Substitutions in a minibinder against Streptomyces immunity protein 21

The surface this binder covered was a patch of short strands and neighboring loops, rich in acidic side chains and including a pair of tryptophans and an arginine. It belongs to immunity protein 21 of a Streptomyces polymorphic toxin system, and the sequence used may be just one domain of that protein. All structures and outcomes here came from computer prediction, and none was measured in a lab.

Target sequence: MVRYGDPGAIDWIESGGGPLIVIPEESLSAWRGADGEDWKDYDRACAVDGHVGLIAVGQSHALVLGFDPASTAFLPNPGAFVRWIAADSEEELLDSVEGALASVVWEETVTWDVPGPVVLLDSACPGGGVHEDERLRVEMAAGRYRVQAAEVTPAPRTTLCLVQFVPVT

Starting binder, 76 residues: MTLKKYTAIVEVLDKDGNVLDRMVKPLKAYVPDGESSVTVFRRIAVRYDGIKYLFDVEIVIEDVDADEVVVKVRID

This is the structural model for those sequences.
């Protein structure tokens, strides 16, 4: 069996209930989350209507992972975030990724010029300063990517969202 | 504080309390040093019979050293 991730070794990032966001490490300090009186940054993330959406953060853009709140992990091969929508176990979800990739019909695509490593975190959390939330740093070569996303049900009880980064040079 | 990982067993109940379905979600919680239980608040999405539900739940982790936590949600 080919497995894209190892159960128990995967770091799943969750939110309190809003969207997760993927912010270039160099732009983290510009993200205020839900801090401040107006919650402008968090509200911008919440306004994304789709699996993915780009919003301006500092001198770059960040990728919002929208729709339902879902615990999210990154699999370096196939270069994709996996969002846990429904499954009977972590092992079942991860075992389903190969089949999901083979059957996927991509529903959304954005082009994103990624400046370097990115960080996945709860969009309600400030990017900079002292933080208590767990977040995931993803090593990523600077470059242009086709970011493609879809929800897939590879088995009757297993649903996941894939967000795959494909270099476009 | 220590970040602890749990398997959330989400039980989907009908209005009479019968279990209609079970599903699994990962759950993490920060546990203050010396505490034996902790309560967290989450908004979780559940899919049942082709319908998406959003729940605002209070999850009581009665034993912080357990591997699993039962989370009950009711649809009606």
């Amino acid at each position: 069996m080919v497995r894209y991730g190892d159960p128990g070794a995967i770091d799943w990032i969750e939110s309190g209930g809003g969207p997760l966001i993927v912010i270039p490490e160099e732009s983290l300090s510009a993200w205020r989350g839900a801090d401040g009186e107006d919650w402008k940054d968090y509200d911008r993330a919440c306004a994304v209507d789709g699996h993915v959406g780009l919003i301006a953060v500092g001198q770059s853009h960040a990728l919002v992972l929208g729709f339902d709140p879902a615990s999210t992990a990154f699999l370096p091969n196939p270069g994709a975030f996996v969002r846990w929508i429904a499954a009977d176990s972590e092992e079942e979800l991860l075992d389903s990724v190969e089949g999901a990739l083979a059957s996927v019909v991509w529903e959304e695509t954005v082009t994103w010029d990624v400046p370097g490593p990115v960080v996945l975190l709860d969009s309600a959390c400030p990017g900079g300063g002292v933080h208590e939330d767990e977040r995931l740093r993803v090593e990523m070569a600077a470059g242009r990517y086709r970011v493609q996303a879809a929800e897939v049900t590879p088995a009757p009880r297993t649903t996941l969202c894939l967000v795959q980064f494909v270099p476009v040079t | 504080m220590t970040l602890k990982k749990y398997t959330a067993i989400v039980e989907v109940l009908d209005k009479d309390g019968n279990v209609l379905d079970r599903m699994v979600k990962p759950l993490k919680a920060y546990v203050p040093d010396g505490e034996s239980s902790v309560t967290v608040f989450r908004r979780i999405a559940v899919r049942y019979d082709g319908i998406k539900y959003l729940f605002d739940v209070e999850i009581v982790i009665e034993d912080v050293d357990a591997d699993e936590v039962v989370v009950k949600v009711r649809i009606d």

In the starting model, the binder's second strand ran along the target from Arg157, past Trp84 and Trp12, to Glu132. Its third and fourth strands faced the target loops around Gly16 and Asp68. Each trial was made on the running best and compared with it.

Trial 1. Val24→Met and Lys28→Arg were made together on the binder's second strand. Val24 had rested against the target's Trp84 and Asp88, with backbone hydrogen bonds to Trp84 and Ala87. Lys28 had formed salt bridges with the target's Asp11 and Glu134 and hydrogen bonds with Trp12 and Glu14. In this model, the pair appeared to leave the binder far worse at binding. No reliable docking emerged. Both new side chains are larger and may have crowded their sites, but the blame could not be divided between them.

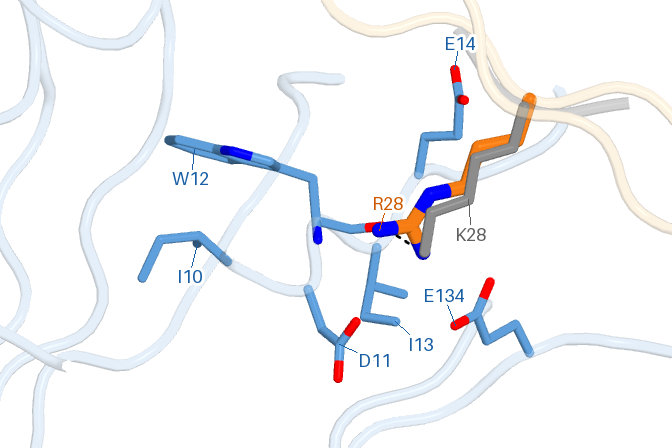
Lys28→Arg near target Ile10, Asp11, Trp12, Ile13, Glu14 and Glu134, with the old side chain gray, the new one orange and target residues blue. In every panel, a dashed line is a polar contact in that particular model; only those that persist from model to model count as bonds in the text.

Trial 2. Lys28→Phe replaced the binder lysine that bridged the target's Asp11 and Glu134 and bonded to the backbone of Trp12. With this substitution, affinity was predicted to fall sharply. The model could not place the variant with any certainty. A phenyl ring offers neither a charge nor a hydrogen bond donor, so it probably had little to give this acidic site.

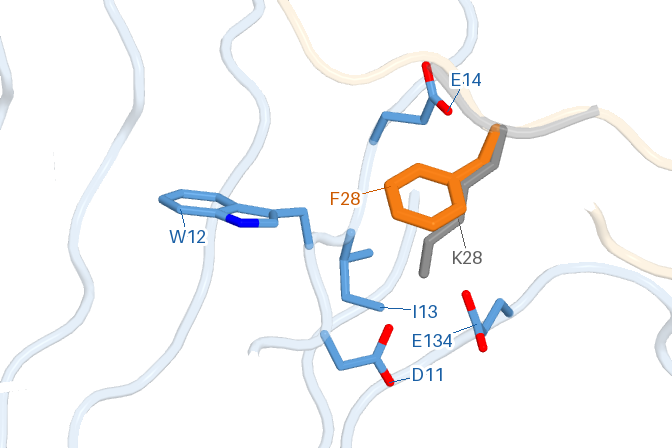
Lys28→Phe, laid onto the earlier design's pose, with target Asp11, Trp12, Ile13, Glu14 and Glu134.

Trial 3. Tyr30→Lys changed a binder residue that lay against the target's Glu132 and hydrogen bonded to its backbone. The computed effect on binding was strongly unfavorable, and the binding mode became uncertain. Lysine might seem a natural partner for an acidic loop, but the site apparently depended on the shape of the tyrosine ring and the placement of its hydroxyl.

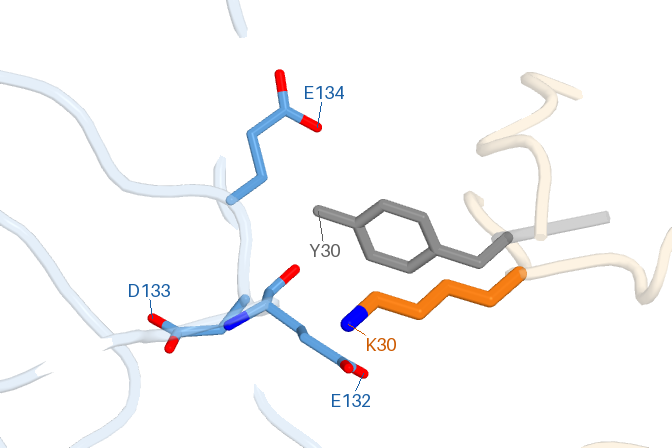
Tyr30→Lys beside target Glu132, Asp133 and Glu134.

Trial 4. Arg42→Tyr, on the binder's third strand, replaced the salt bridge partner of the target's Glu14. The modelled binder came out much worse at binding, with no trustworthy arrangement on the target. Tyrosine can donate a hydrogen bond to a carboxylate, but it cannot balance the charge, which was the likely problem.

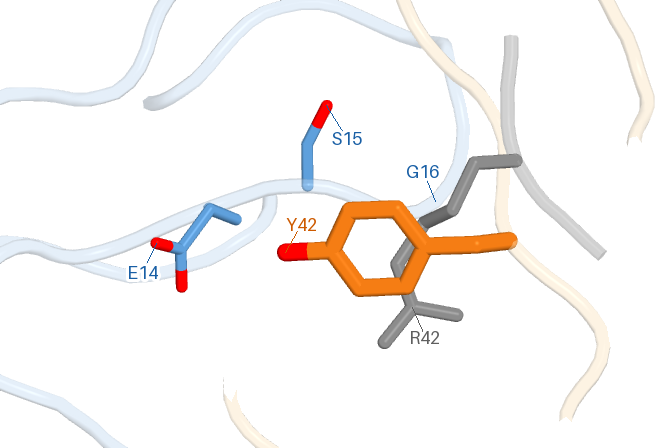
Arg42→Tyr beside target Glu14, Ser15 and Gly16.

Trial 5. Leu27→Val shortened a second-strand binder residue that only grazed the target's Glu14. Affinity was predicted to hold about steady, and the substitution was not kept. Valine grazed Glu14 too. Elsewhere, the binder's Leu3 picked up the target's Asp133 and Tyr30 picked up Glu134, while Lys28 lost its salt bridge to Glu134. Position 27 probably contributed too little for the trim to matter.

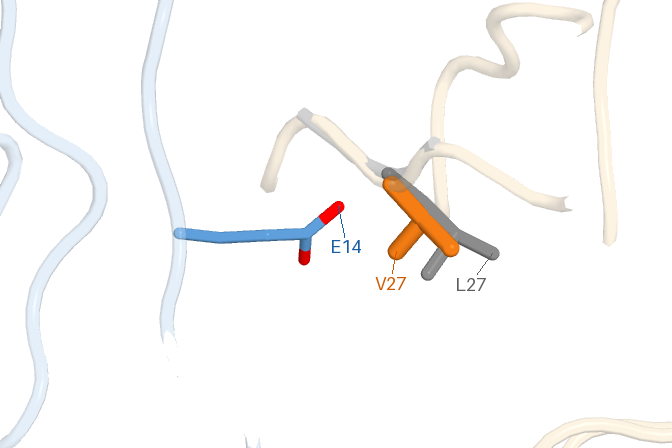
Leu27→Val near target Glu14.

Trial 6. Leu3→Ile altered a residue on the binder's first strand that sat against the target's Glu134. Its predicted effect on binding was unfavorable. Isoleucine still sat against Glu134, so the contacts did not explain the drop, although branching closer to the backbone may have changed the fit.

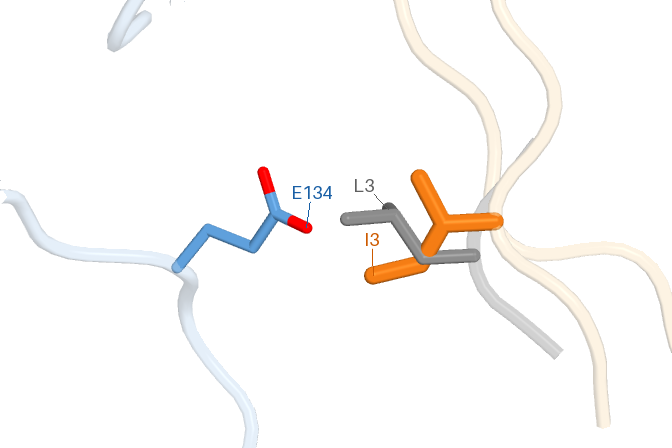
Leu3→Ile beside target Glu134.

Trial 7. Val24→Thr swapped a methyl for a hydroxyl on the binder residue that nestled against the target's Trp84 and Asp88. In the model, this left the binder far worse at binding, and no convincing complex formed. Threonine has nearly the shape of valine, so the result suggested that the spot beside Trp84 needed a nonpolar surface.

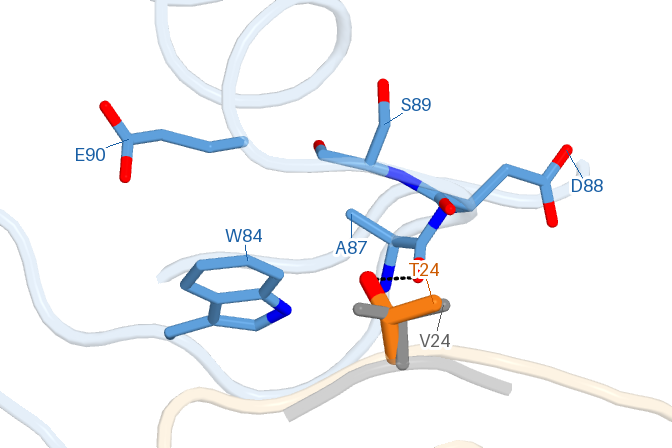
Val24→Thr among target Trp84, Ala87, Asp88, Ser89 and Glu90.

Trial 8. Asp21→Tyr replaced the binder aspartate that formed a salt bridge with the target's Arg157. Expected affinity fell steeply, and the variant's position on the target could not be pinned down. An aromatic ring can stack on arginine, but here it seemed a poor replacement for a small, negatively charged partner.

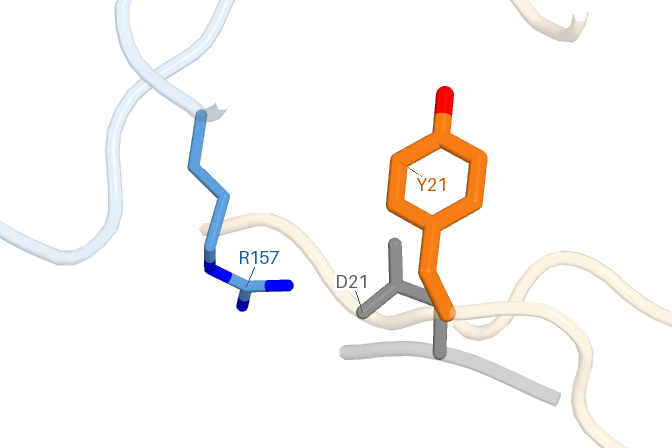
Asp21→Tyr beside target Arg157.

Trial 9. Lys28→Asn put a short, neutral amide where the binder's lysine had reached the target's Asp11, Glu134 and the backbone of Trp12. The predicted effect was heavily unfavorable, again without a dependable docking. Since phenylalanine and asparagine had each fared badly alone, the site probably needed both length and positive charge. Arginine has both, but its poor result had come alongside another substitution and left that question open.

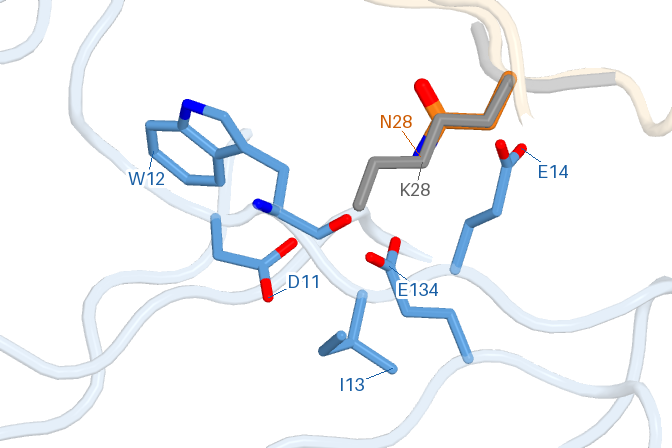
Lys28→Asn, laid onto the earlier design's pose, with target Asp11, Trp12, Ile13, Glu14 and Glu134.

Trial 10. Asp16→Asn and Lys52→Asn were made together. The binder's Asp16 sat in a loop with no lasting target contact, while Lys52, on the fourth strand, leaned on the target's Asp68 and formed a salt bridge with it. In this model, the pair appeared to improve binding, and the variant became the running best. Asn16 still made no lasting contact, Asn52 only brushed Asp68, and the binder's Arg47 came off the target's Ile85. These contacts did not account for the gain, and neither substitution could be credited alone.

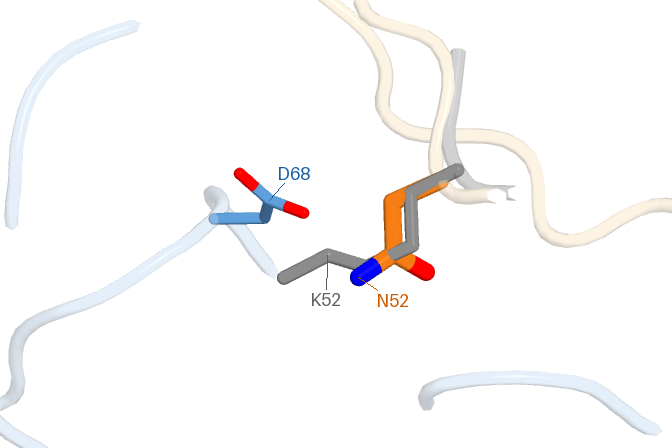
Lys52→Asn beside target Asp68.

Trial 11. Arg42→Gln and Arg47→His changed third-strand binder arginines that formed salt bridges with the target's Glu14 and Glu151, respectively. With both in place, predicted affinity dropped sharply and the model found no secure placement. Glutamine is neutral and histidine mostly so, making lost charge pairing a plausible cause. That agreed with Arg42→Tyr, but the separate importance of Arg47 remained unknown.

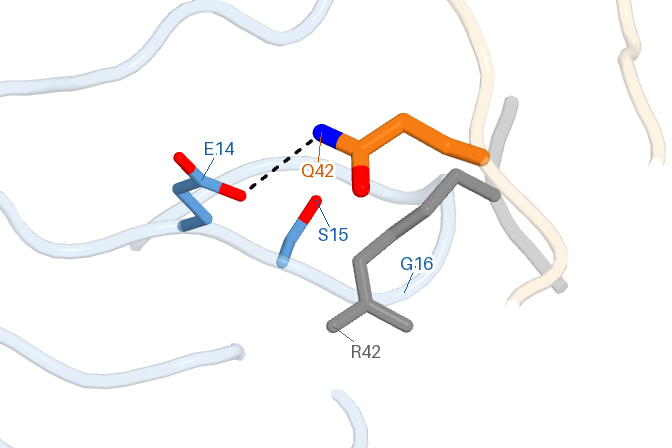
Arg42→Gln beside target Glu14, Ser15 and Gly16.

Trial 12. Tyr30→Trp enlarged the binder ring that touched the target's Glu132 and bonded to its backbone. The computed effect on binding was very unfavorable. Tryptophan held no consistent contact with the target. Like lysine earlier, it lacked the hydroxyl at the tip of the ring, so an aromatic side chain alone did not seem to be enough.

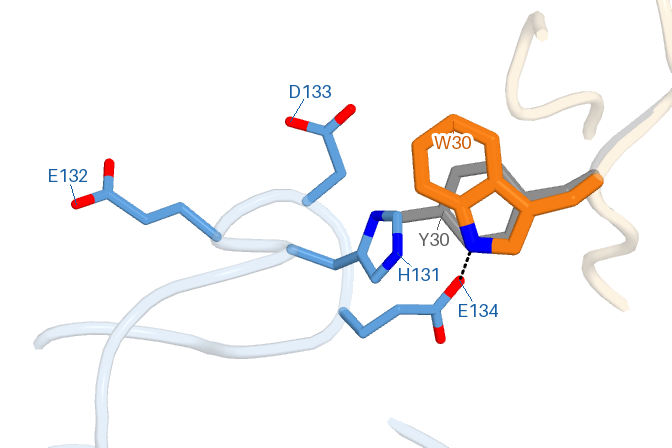
Tyr30→Trp near target His131, Glu132, Asp133 and Glu134.

Trial 13. Met23→Gln changed a second-strand binder residue that made only glancing contact with the target's Ala87. The binder was modelled as better at binding, and this became the running best, with Asn16 and Asn52 retained. Glutamine lightly touched both Ala86 and Ala87, and the binder's Arg47 returned to the target's Ile85. Such small shifts gave no clear explanation for the gain.

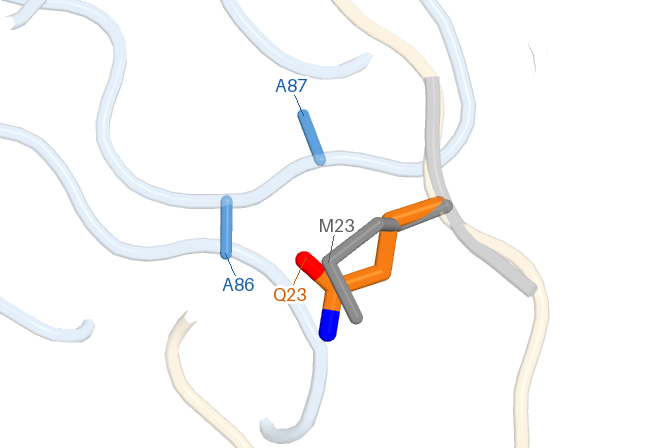
Met23→Gln beside target Ala86 and Ala87.

Trial 14. Ile61→Val removed a methyl group from a fourth-strand binder residue that had no regular contact with the target. Predicted affinity stayed roughly where it was, so the running best kept isoleucine. Valine also stayed clear of the target, and a conservative change away from the interface presumably disturbed little.

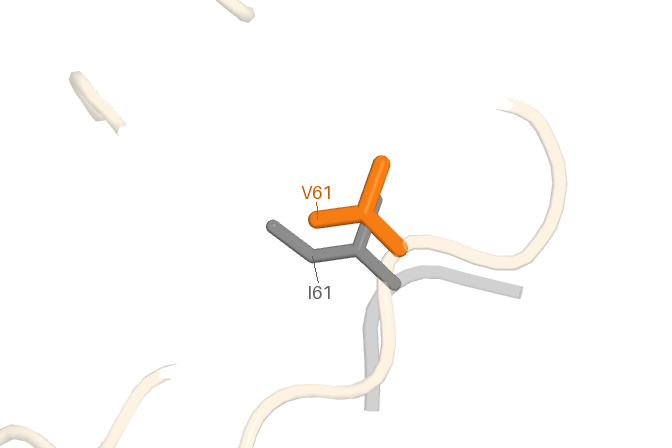
Ile61→Val, with no target residue close enough to be drawn.

Trial 15. Leu54→Phe enlarged a fourth-strand binder residue that rested on the target's Pro69. The predicted effect on binding was strongly unfavorable. Phenylalanine still met Pro69, and the binder's Arg47 gained a salt bridge with the target's Asp68, but Arg47 lost Ile85 and Val24 lost Ser89. Changes as far off as Val24 suggested that the bulkier ring had shifted how the binder sat.

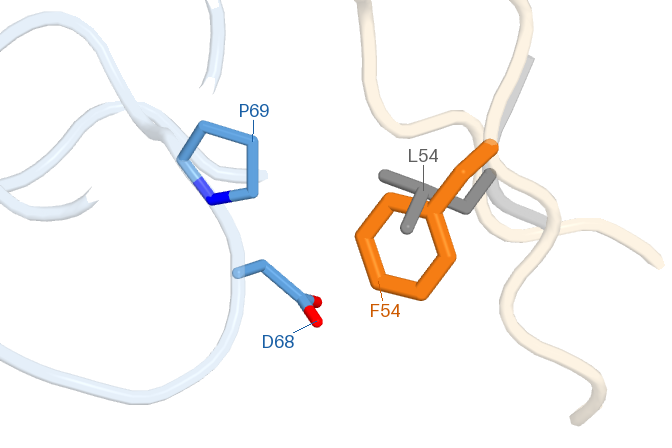
Leu54→Phe beside target Asp68 and Pro69.

Trial 16. Gln23→Trp revisited the binder position where glutamine skimmed the target's Ala86 and Ala87. In this model, it appeared to leave the binder better at binding, and it became the running best. Tryptophan lay against Ala86, Ala87 and Arg157, while the binder's Arg47 again left Ile85. The broad indole probably covered surface that methionine and glutamine had hardly reached, and it is well suited to lying against arginine. The Ile85 contact had now come and gone across improving designs, so it looked dispensable.

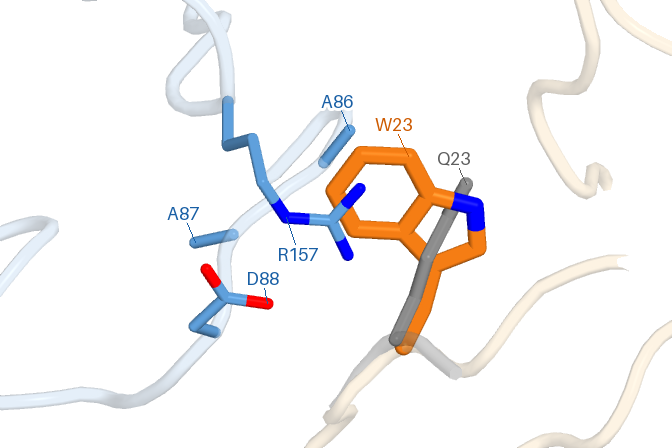
Gln23→Trp among target Ala86, Ala87, Asp88 and Arg157.

Trial 17. Val24→Phe and Tyr30→Asn were made together. The binder's Val24 had fitted against the target's Trp84, Asp88 and Ser89, with backbone bonds to Trp84 and Ala87, and Tyr30 had bonded to the backbone of Glu132. Affinity was expected to fall a long way with this pair. Phe24 kept the bond to Trp84 and the contact with Asp88, but lost its packing on Trp84 and Ser89 and the bond to Ala87. Asn30 held no stable contact. Phenylalanine was probably too large and asparagine too short, though their shares of the loss could not be separated.

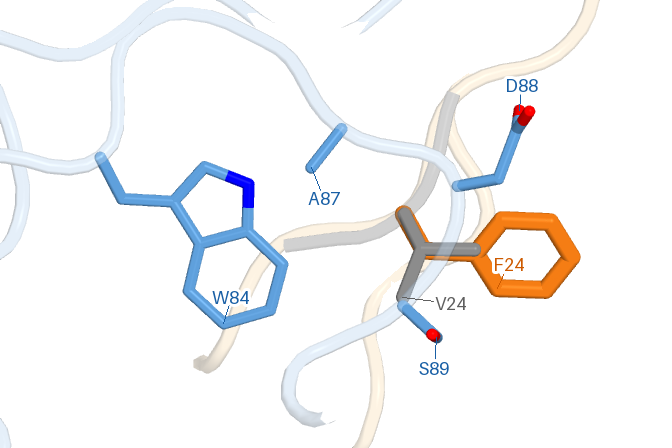
Val24→Phe among target Trp84, Ala87, Asp88 and Ser89.

Trial 18. Ala45→His replaced a small third-strand binder residue that sat against the target's Asp68. The computed effect on binding was markedly unfavorable. Histidine kept that contact and added a hydrogen bond to Asp68, while the binder's Tyr30 gained a bond to Glu134 and Arg43 met Pro69. However, Arg43 lost its backbone bond to the target's Gly16, and Asn52 lost a bond it had by then formed with Asp68. The larger side chain may have pushed the third strand out of position.

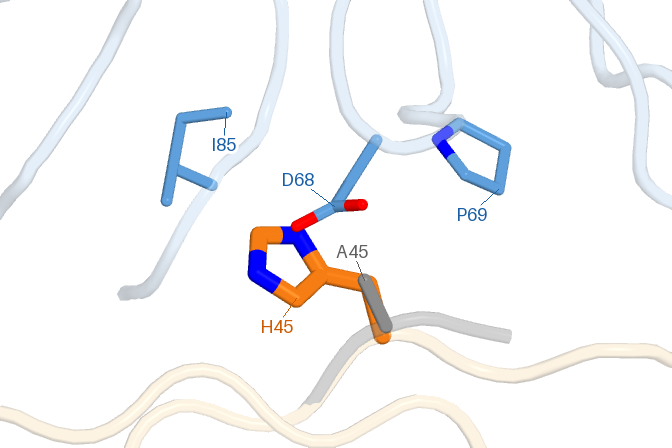
Ala45→His near target Asp68, Pro69 and Ile85.

The best design overall came from trial 16 and differed from the start by Asp16→Asn, Met23→Trp and Lys52→Asn. It was predicted to bind far better than the starting binder, and its interface was modelled with confidence.

Final binder: MTLKKYTAIVEVLDKNGNVLDRWVKPLKAYVPDGESSVTVFRRIAVRYDGINYLFDVEIVIEDVDADEVVVKVRID

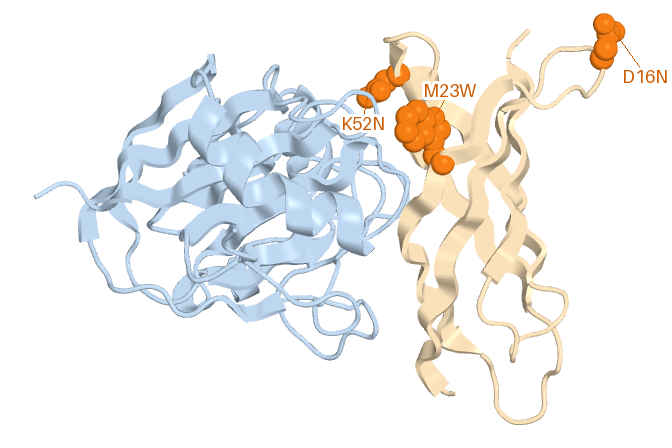
The whole final complex, with the target pale blue, the binder pale orange and the side chains that differ from the start as orange spheres.

The predictions favored a binder whose second strand carried most of the interface, with backbone bonds to the target's Trp84, Ala87 and Arg157 and with Pro26 against Trp12, Ser71 and Trp84. Along that strand they favored aspartate at 21 for the target's Arg157, tryptophan at 23 over Ala86, Ala87 and Arg157, and a small nonpolar valine at 24 beside Trp84. They also favored lysine at 28 for Asp11 and Glu134, and tyrosine at 30 for the backbone of Glu132.

Elsewhere on the binder, they favored arginine at 42 for the target's Glu14, leucine over isoleucine at 3, and compact side chains near Asp68 and Pro69, namely alanine at 45 and leucine at 54. Arg47, paired with Glu151, and the asparagines at 16 and 52 belonged to the best design but were never tested singly. Positions 27 and 61 tolerated valine. The changes to avoid, on these predictions, were removing the charge at 21, 28 or 42, adding polarity at 24, replacing Tyr30, and adding bulk at 45 or 54, even when that brought a new hydrogen bond or salt bridge.